User: The target is an Rrf2 family transcriptional regulator from Candidatus Bipolaricaulota. What is its binding site like for this 91-residue minibinder?

Target sequence: MRFSLSSKYAILTLVRLAAAGGGPVTVRDLAADGSIPEPYLAKLVPPLVRAEILSSTRGRGGGIALARPADTISLAEIIRVTEGNAALQECPFDPDPCPGKADCPLSSVWDPLRERVVRFLEQTTLDSLAARVKASAGDASPHLTTETAEAKAVTDDG

Starting binder sequence: GKEKKKKKKKISKRQANYLYKRVKKKKNGEDDDDFDDFNDELMAAFFLLEARRVAYGDDDVDENEVYADVLLALLNDPDFDDLYKSLSDKL

In silico complex, binder last:
Amino acid sequence: MRFSLSSKYAILTLVRLAAAGGGPVTVRDLAADGSIPEPYLAKLVPPLVRAEILSSTRGRGGGIALARPADTISLAEIIRVTEGNAALQECPFDPDPCPGKADCPLSSVWDPLRERVVRFLEQTTLDSLAARVKASAGDASPHLTTETAEAKAVTDDG
Amino acid sequence: GKEKKKKKKKISKRQANYLYKRVKKKKNGEDDDDFDDFNDELMAAFFLLEARRVAYGDDDVDENEVYADVLLALLNDPDFDDLYKSLSDKL
């Protein structure tokens, strides 16, 4: 199991997109804060569209959007798109140089950790990650919106 | 009678240090743009989380929330040394 830059940027893009309401937004706007190289992001869109994680609309006012609700898209699904279907079974570390299983300092712990990470990836959705992003970004100023406006109750007939 | 308790396999401090050194070596090297520090940072952090879980002996904790917090921290490009130290200090 390996998480390349493709996986990093795909997850970051999709979590941001979900936190922003699912799009549409342009690739340029998603890359505007400089945390994701725009050419890299543009390279990620086609495979995510083919996997029906993203949709793309051309023309003015177009961009990329989530193709499905964020609570239906797991991290495991995203990793299989970016890394391939066998990625969750592969060694998580670059094998060069690989000392072989007997000499690897991680060999005794990898199978339990792999099982834990696979469970995490399968059980975690974009919706849950986006909710965590929204909570950390917006909670510095508590927001009293519709509750104060809807506090009134009409007590007629009692 | 003597009953052999099954012990959970534990991530040693040596294994955690190996992962940390691997991350530092890559960050200081002039690697290709296809080379990804994110994988080694994420795996080092997840190894430390598993080591903490084994050390506390409790499998009932919802590890997904803790894993999610670590993933999001690394996605936003934190100071990895500070994150790693925080996780390591609780071993």
């Amino acid at each position: 199991m390996r998480f390349s830059l493709s996986s990093k940027y795909a997850i970051l893009t999709l979590v941001r997109l979900a936190a922003a309401g699912g799009g549409p937004v342009t690739v340029r706007d998603l890359a505007a804060d400089g945390s994701i190289p725009e050419p890299y992001l543009a390279k990620l869109v086609p495979p995510l569209v083919r996997a029906e994680i993203l949709s793309s609309t051309r023309g003015r006012g177009g961009g990329i959007a989530l193709a499905r609700p964020a609570d239906t898209i797991s991290l495991a699904e995203i990793i299989r798109v970016t890394e391939g279907n066998a990625a969750l079974q592969e060694c998580p570390f670059d094998p060069d140089p690989c000392p072989g299983k007997a000499d690897c300092p991680l060999s005794s712990v990898w199978d339990p950790l792999r099982e834990r990470v696979v469970r995490f990836l399968e059980q975690t959705t974009l919706d849950s990650l986006a909710a965590r992003v929204k909570a950390s970004a917006g909670d510095a100023s508590p927001h009293l919106t519709t509750e104060t406006a809807e506090a009134k109750a009409v007590t007629d007939d009692g | 009678g003597k009953e052999k308790k099954k012990k959970k396999k534990k991530i040693s401090k040596r294994q955690a240090n190996y992962l940390y050194k691997r991350v530092k070596k890559k960050k200081n090297g002039e690697d290709d743009d296809d080379f990804d520090d994110f994988n080694d940072e994420l795996m080092a952090a997840f190894f430390l989380l598993e080591a903490r879980r084994v050390a506390y002996g409790d499998d009932d904790v919802d590890e997904n929330e803790v894993y999610a917090d670590v993933l999001l921290a690394l996605l936003n490009d934190p100071d990895f040394d500070d994150l790693y130290k925080s996780l390591s200090d609780k071993l």

Advisor: The site combines target loops around F3, P92 and F93 with helices carrying L12, V109, W110, L113 and F120. Among these nonpolar residues sit the positively charged K8, R116 and R132. All complexes here are modeled, so structures and binding outcomes alike are predictions, not measurements.

User: The starting binder is our working design. Trial 1 makes L75→Q in helix 3, where leucine rests on target K8 and L12, and D77→N at a loop position with no steady contact. Is predicted binding up, down or flat?

Advisor: Far down. The variant has no reliable bound pose. Losing a nonpolar contact with target L12 is a plausible cause, though the lost negative charge may also matter.

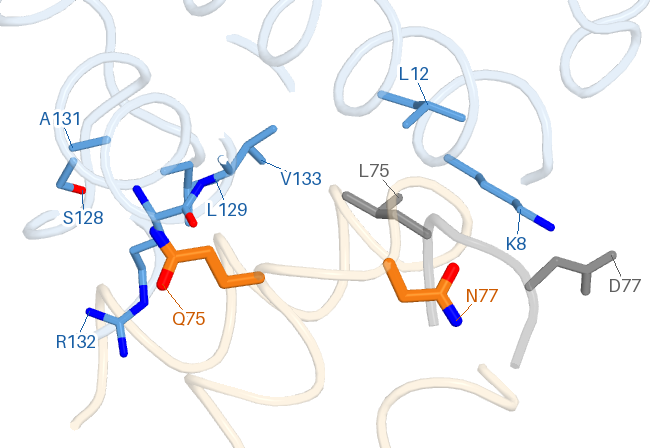
L75→Q and D77→N are overlaid on the earlier pose near target K8, L12 and R132, with old side chains gray, new ones orange and target residues blue. These views use one predicted model apiece and draw its polar contacts as dashes; the discussion ignores those that don't recur across predictions.

User: Trial 2 makes F38→V and F46→Q in helix 2, and E63→P in helix 3. F38 touches target F3 and K8, F46 touches V117 and F120, and E63 forms a salt bridge with R116. Does this enhance binding?

Advisor: No, predicted binding falls sharply, and the binder cannot be placed with confidence. Two aromatic contacts and a charge pair are removed while proline may distort the helix, so any of the three could be responsible.

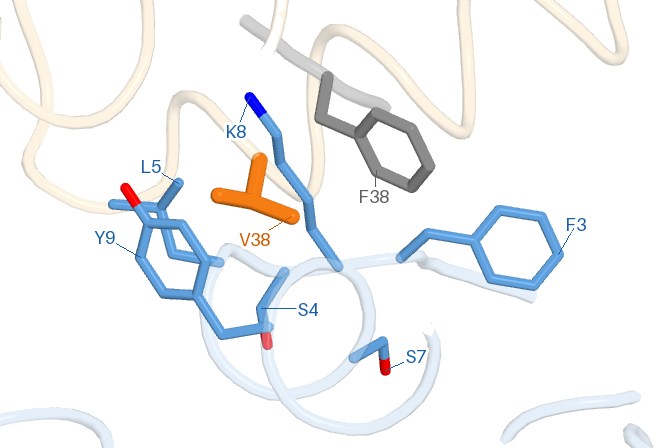
F38→V is overlaid on the earlier pose beside target F3 and K8.

User: Trial 3 makes L74→G and L75→K in helix 3. Binder L74 only grazes target K8, while its neighbor lies against K8 and L12. Is binding gained or reduced?

Advisor: Greatly reduced in the prediction, with no dependable pose. Lysine may be repelled by target K8, and glycine may loosen the helix.

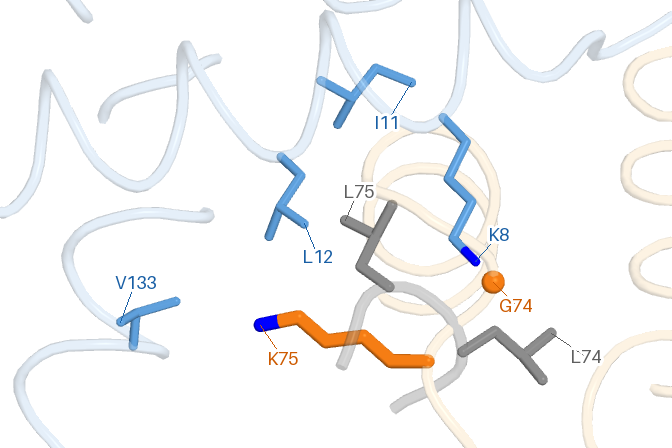
L74→G and L75→K are overlaid on the earlier pose near target K8, I11 and L12.

User: Trial 4 makes M43→Y in helix 2 and A68→Y in helix 3. M43 nestles against target F3, P92 and F93, and A68 against F120 and R132. Is the target held more firmly than by the working design?

Advisor: No, it is predicted to be held much less firmly. Y43 touches target M1, P92 and W110 and hydrogen-bonds to the backbone of M1 and R2, while Y68 extends to T124, S128 and L129. The binder shifts, and its N39 loses a hydrogen bond to target P92. One or both rings may be too bulky.

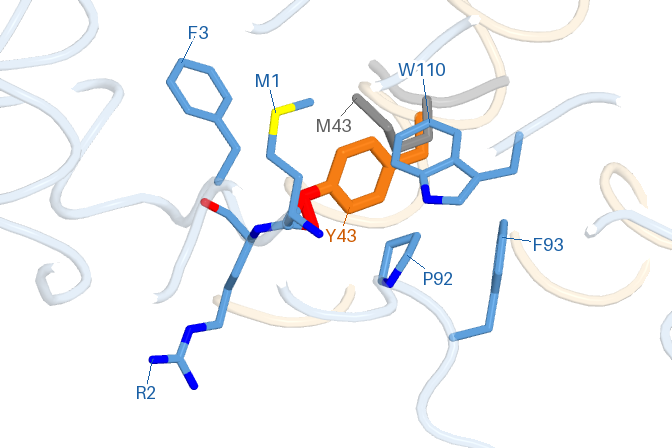
M43→Y is shown among target M1, R2, F3, P92 and W110.

User: Trial 5 makes F35→L, in a loop that skims target L5, and F38→D, replacing the ring on target F3 and K8. Up, down or flat?

Advisor: Predicted binding is far down, and no trustworthy pose emerges. Both variants lacking F38 fare badly, which suggests that its ring matters, although neither changes it alone.

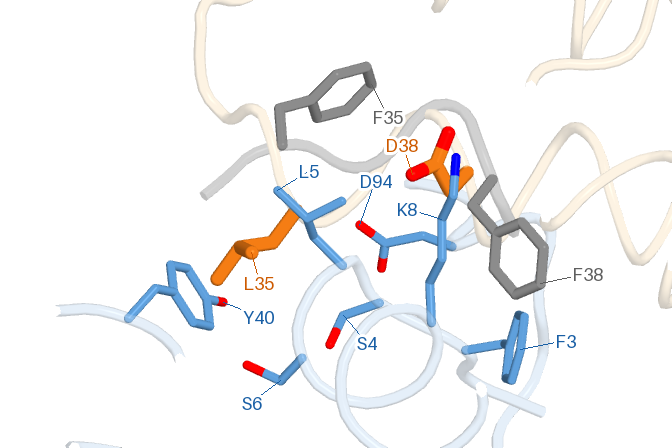
F38→D and F35→L are shown with target F3, L5 and K8.

User: Trial 6 makes R22→K in helix 1 and L74→E. R22 touches target F93 and hydrogen-bonds to the D94 backbone, while L74 hardly reaches target K8. Does this variant enhance binding?

Advisor: No, predicted binding is essentially unaltered, so neither mutation is kept. K22 still touches target F93 and bonds to its backbone, and E74 stays peripheral. Binder E50 and D77 gain salt bridges to target R116 and K8, without evident benefit.

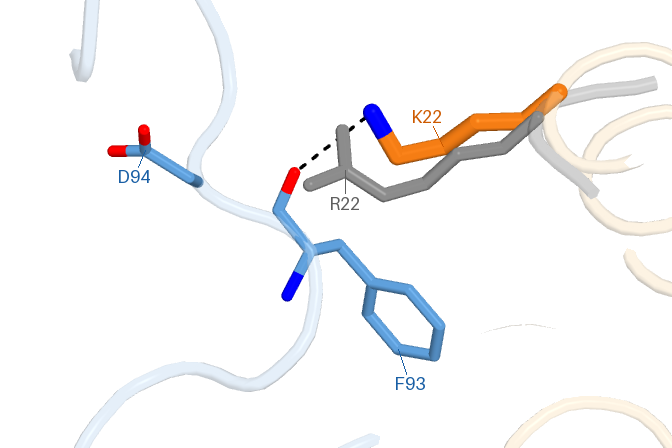
R22→K is shown beside target F93 and D94.

User: Trial 7 makes D33→I in a loop, L42→M in helix 2 and N64→W in helix 3. D33 has no lasting contact, L42 touches target F3, and N64 touches F120 and hydrogen-bonds to R116 and Q123. Is binding gained or reduced?

Advisor: Heavily reduced, according to the prediction. Tryptophan might crowd its surroundings, but without a reliable pose the contacts cannot identify the cause.

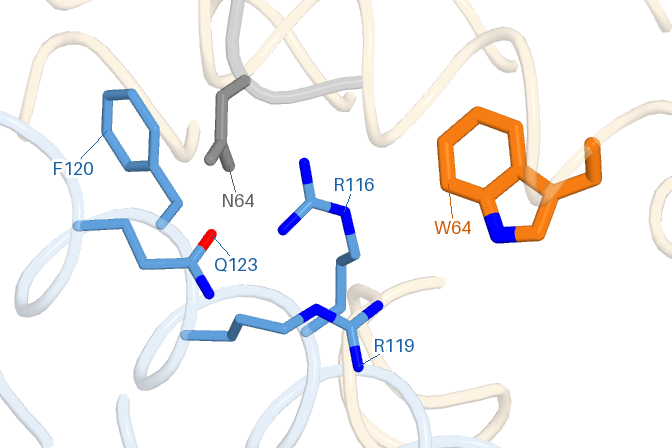
N64→W is overlaid on the earlier pose near target R116, F120 and Q123.

User: Trial 8 replaces that same asparagine with N64→F and adds L19→F in helix 1, where leucine touches target F93 and L106. Is the target bound more firmly?

Advisor: Yes, much more firmly in the prediction, and this becomes the working design. F19 lies against target P92 and F93, and F64 against R119 and F120. The pose shifts, bringing binder M43 and F47 onto target W110 and F46 onto L113, while binder Q15 loses hydrogen bonds. Better nonpolar packing probably outweighs those losses, though neither mutation can take sole credit.

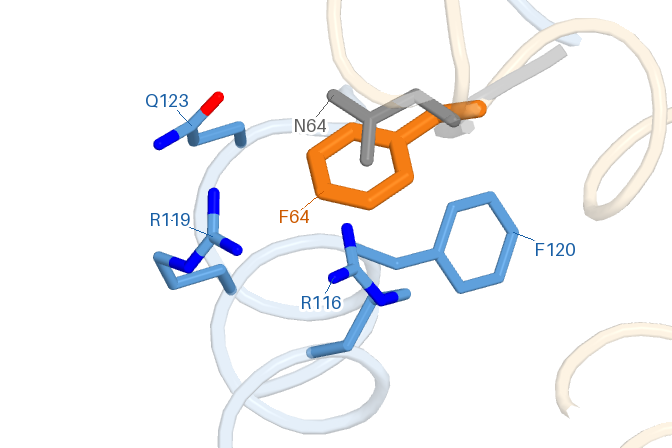
N64→F is shown with target R116, R119, F120 and Q123.

User: Trial 9 makes D34→F in a loop, E50→P in helix 2 and E63→N. D34 brushes target L5, E50 touches L113 and pairs with R116, and E63 pairs with R116 and R119. Is binding up, down or flat?

Advisor: Steeply down in the prediction, leaving the pose uncertain. The target arginines lose acidic partners and proline probably disrupts helix 2, either of which could explain it.

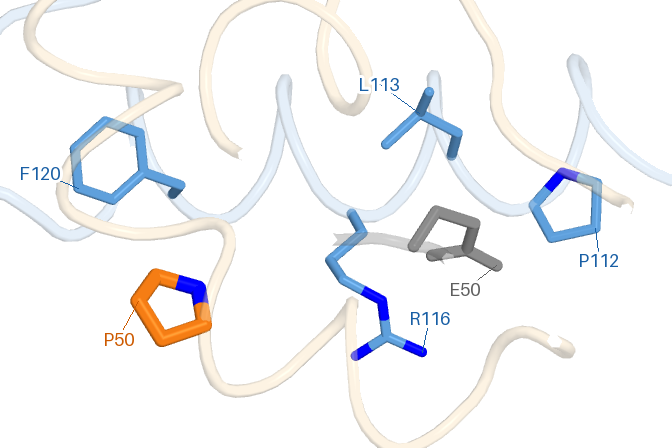
E50→P is overlaid on the earlier pose near target L113 and R116.

User: Trial 10 makes F19→M, replacing the ring on target P92 and F93, and L72→Y in helix 3, where leucine meets target L129, R132 and V133. Does this enhance binding?

Advisor: No, it reduces predicted binding. In a shifted pose, M19 keeps target F93 but loses P92, and Y72 keeps R132 and V133 but loses L129. A looser fit at either position may be responsible.

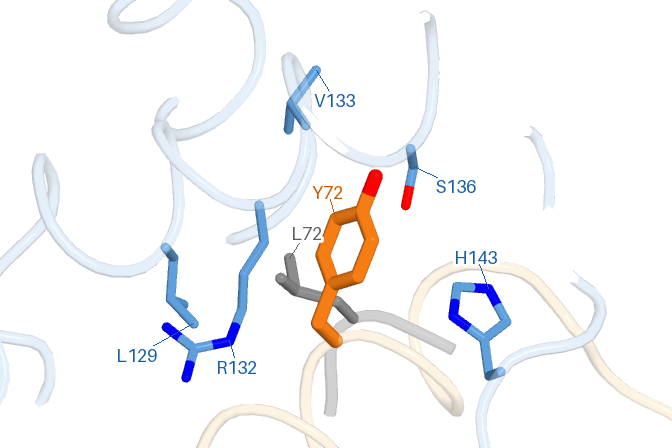
L72→Y is shown beside target L129, R132 and V133.

User: Trial 11 makes Y18→V, N39→H and L71→F, in helices 1, 2 and 3 respectively. Y18 grazes target F93, N39 hydrogen-bonds to the F3 backbone, and L71 touches F120. Is binding gained or reduced?

Advisor: Gained, by prediction, and all three mutations enter the working design. H39 keeps the bonds to target F3, adds one to the P92 backbone, and presses against R2, F3 and P92. F71 reaches the target's I11 and L75 as well as F120, while V18 has no steady contact. The new rings plausibly fill spare room, but their contributions cannot be separated.

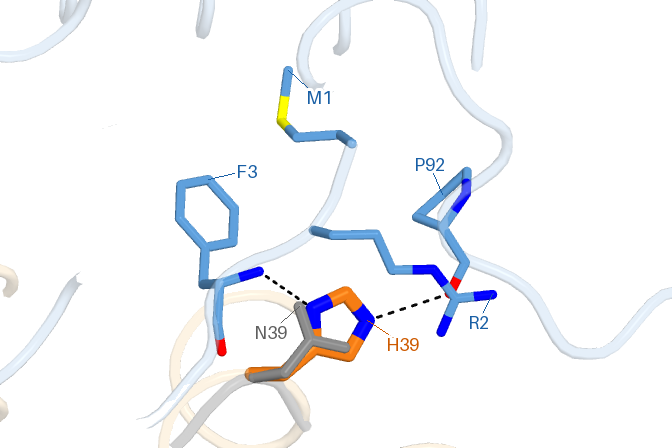
N39→H is shown among target M1, R2, F3 and P92.

User: Trial 12 makes V18→Y, at a position now out of contact, and L72→W, replacing the leucine on target L129, R132 and V133. Is the target held more firmly?

Advisor: No, about as firmly in the model, so the working design stands. Y18 touches target F93, and W72 trades target L129 for L12 and V15. Position 72 seems able to accept a large ring, although the pair brings no net gain.

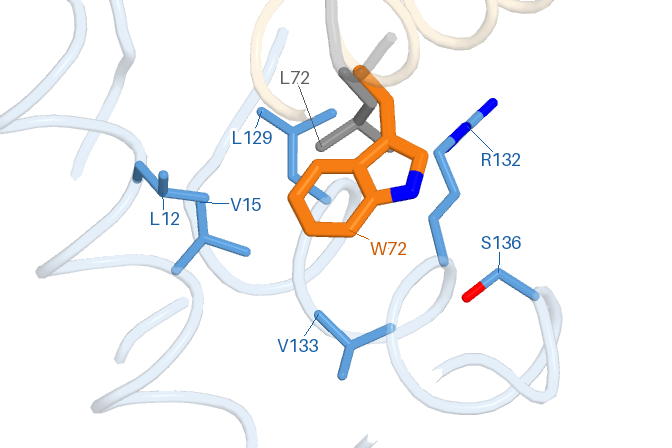
L72→W is shown with target L12, V15, L129, R132 and V133.

User: Trial 13 makes M43→N, E50→R and L75→N. On the target, the methionine touches P92 and W110, the glutamate L113 and R116, and the leucine K8, I11 and L12. Up, down or flat?

Advisor: Predicted binding is far down, with no convincing pose. Two nonpolar contacts turn polar and a salt bridge to target R116 becomes a possible repulsion, so all three may contribute.

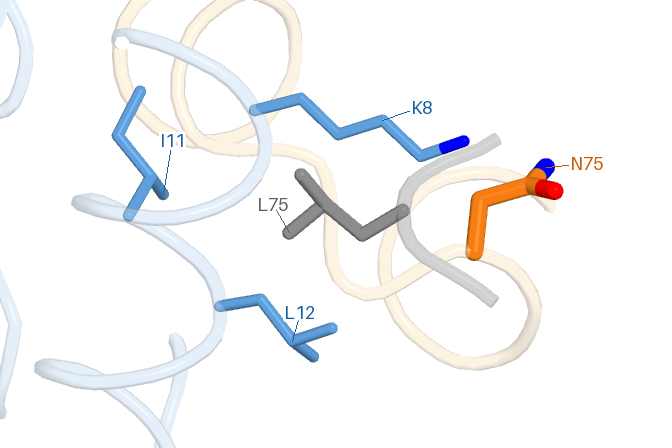
L75→N is overlaid on the earlier pose beside target K8, I11 and L12.

User: Trial 14 makes S12→L in helix 1, where serine just reaches target V109, and D40→Y at a helix 2 position without steady contact. Does this variant enhance binding?

Advisor: Yes, it enhances predicted binding and becomes the working design. Binder L12 settles against target V109, while binder Y40 stays out of steady contact. Binder Q15, D36 and M43 also gain contacts with target F93, S4 and F3, respectively. Leucine likely suits the nonpolar valine better than serine does, though an indirect effect of the tyrosine remains possible.

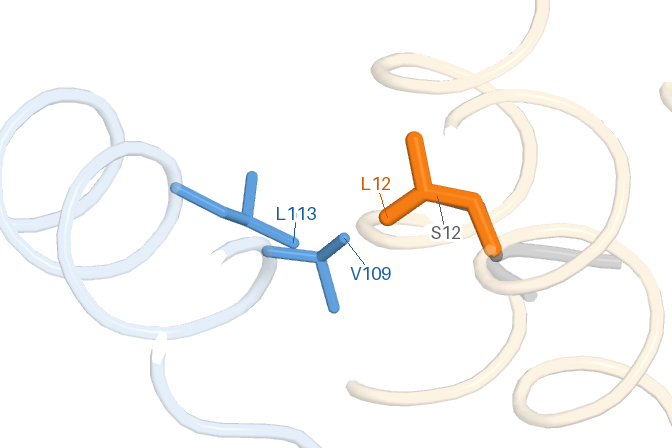
S12→L is shown near target V109 and L113.

User: Trial 15 makes F19→I, D58→Y and L75→D. F19 touches target F93, D58 sits in a loop without steady contact, and the leucine covers target K8, I11 and L12. Is binding gained or reduced?

Advisor: Strongly reduced in the prediction. The pose shifts, with I19 still on target F93 and Y58 uninvolved. D75 keeps target L12 and gains a salt bridge to R16 but loses K8 and I11, and binder D77 loses its bridge to K8. The new charge pair probably cannot replace leucine's packing, though the other mutations may share the blame.

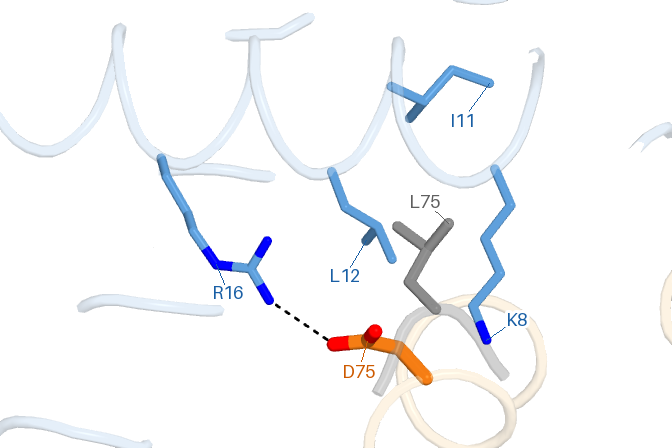
L75→D is shown with target K8, I11, L12 and R16.

User: Trial 16 makes L12→H, F35→N and M43→A. Binder L12 touches target V109, F35 now touches R2 and D94, and M43 meets M1, F3, P92 and W110. Is the target bound more firmly?

Advisor: No, far less firmly in the model. H12 still touches target V109, but N35 and A43 have no steady contacts. The pose shifts, and H39 loses its backbone-to-backbone bond with target F3. Lost packing against the target's loops is a likely cause.

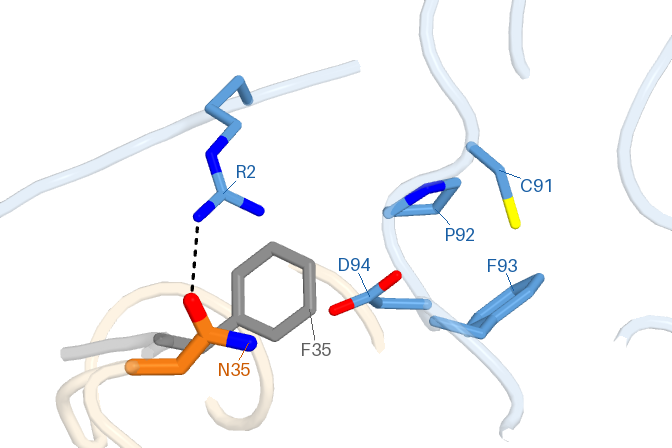
F35→N is shown near target R2, P92, F93 and D94.

User: Trial 17 makes K21→E, at a helix 1 position with no lasting contact, and F64→N, replacing the ring on target R116, R119 and F120. Is binding up, down or flat?

Advisor: About flat in the prediction, so the working design stays. N64 touches target F120 and hydrogen-bonds to Q123, which may compensate for the ring. This hints that L19→F matters more in trial 8, but the background differs and K21→E complicates the comparison.

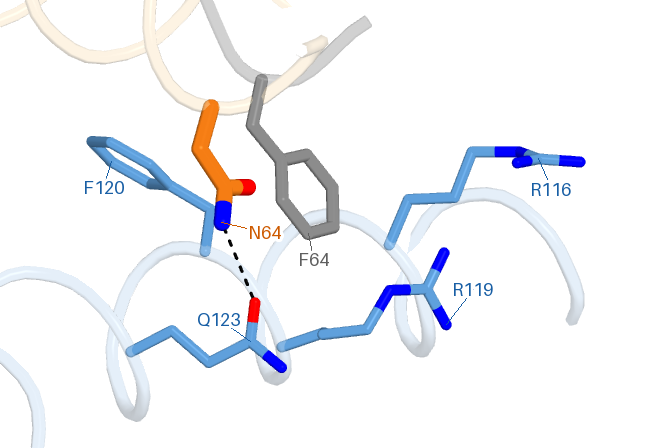
F64→N is shown with target R116, R119, F120 and Q123.

User: Which design is best overall?

Advisor: The design from trial 14, which is predicted to bind far better than the start and has a confidently modeled interface. It carries S12→L, Y18→V, L19→F, N39→H, D40→Y, N64→F and L71→F.

Final sequence: GKEKKKKKKKILKRQANVFYKRVKKKKNGEDDDDFDDFHYELMAAFFLLEARRVAYGDDDVDEFEVYADVFLALLNDPDFDDLYKSLSDKL

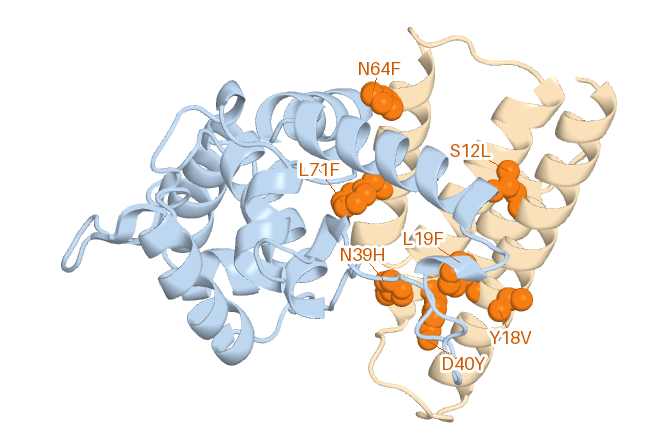
The final complex shows the target in pale blue and the binder in pale orange, with side chains that differ from the start as orange spheres.

User: What does this target want from a binder?

Advisor: The predictions favor a broad nonpolar face, although each position's role is inferred from combined mutations. Binder F19, F35, F38, L42, M43, F46 and F47 cover the target's loops and the nearby W110, L113 and V117, while H39 hydrogen-bonds to the loop backbones. Helix 3 does well with a small residue at 68, phenylalanine at 71 and leucines at 72 and 75. A leucine at binder position 12 suits target V109.

Acidic residues complement that face, with binder E50 and E63 pairing with target R116, E65 and D69 with R132, and D77 with K8. There appears to be room for phenylalanine or asparagine at binder position 64, tryptophan at 72, lysine at 22 and glutamate at 74.

The predictions disfavor variants with polar or charged residues at binder position 75, smaller or polar replacements for F38, M43 and F46, tyrosines at 43 and 68 together, or prolines in place of the helical glutamates.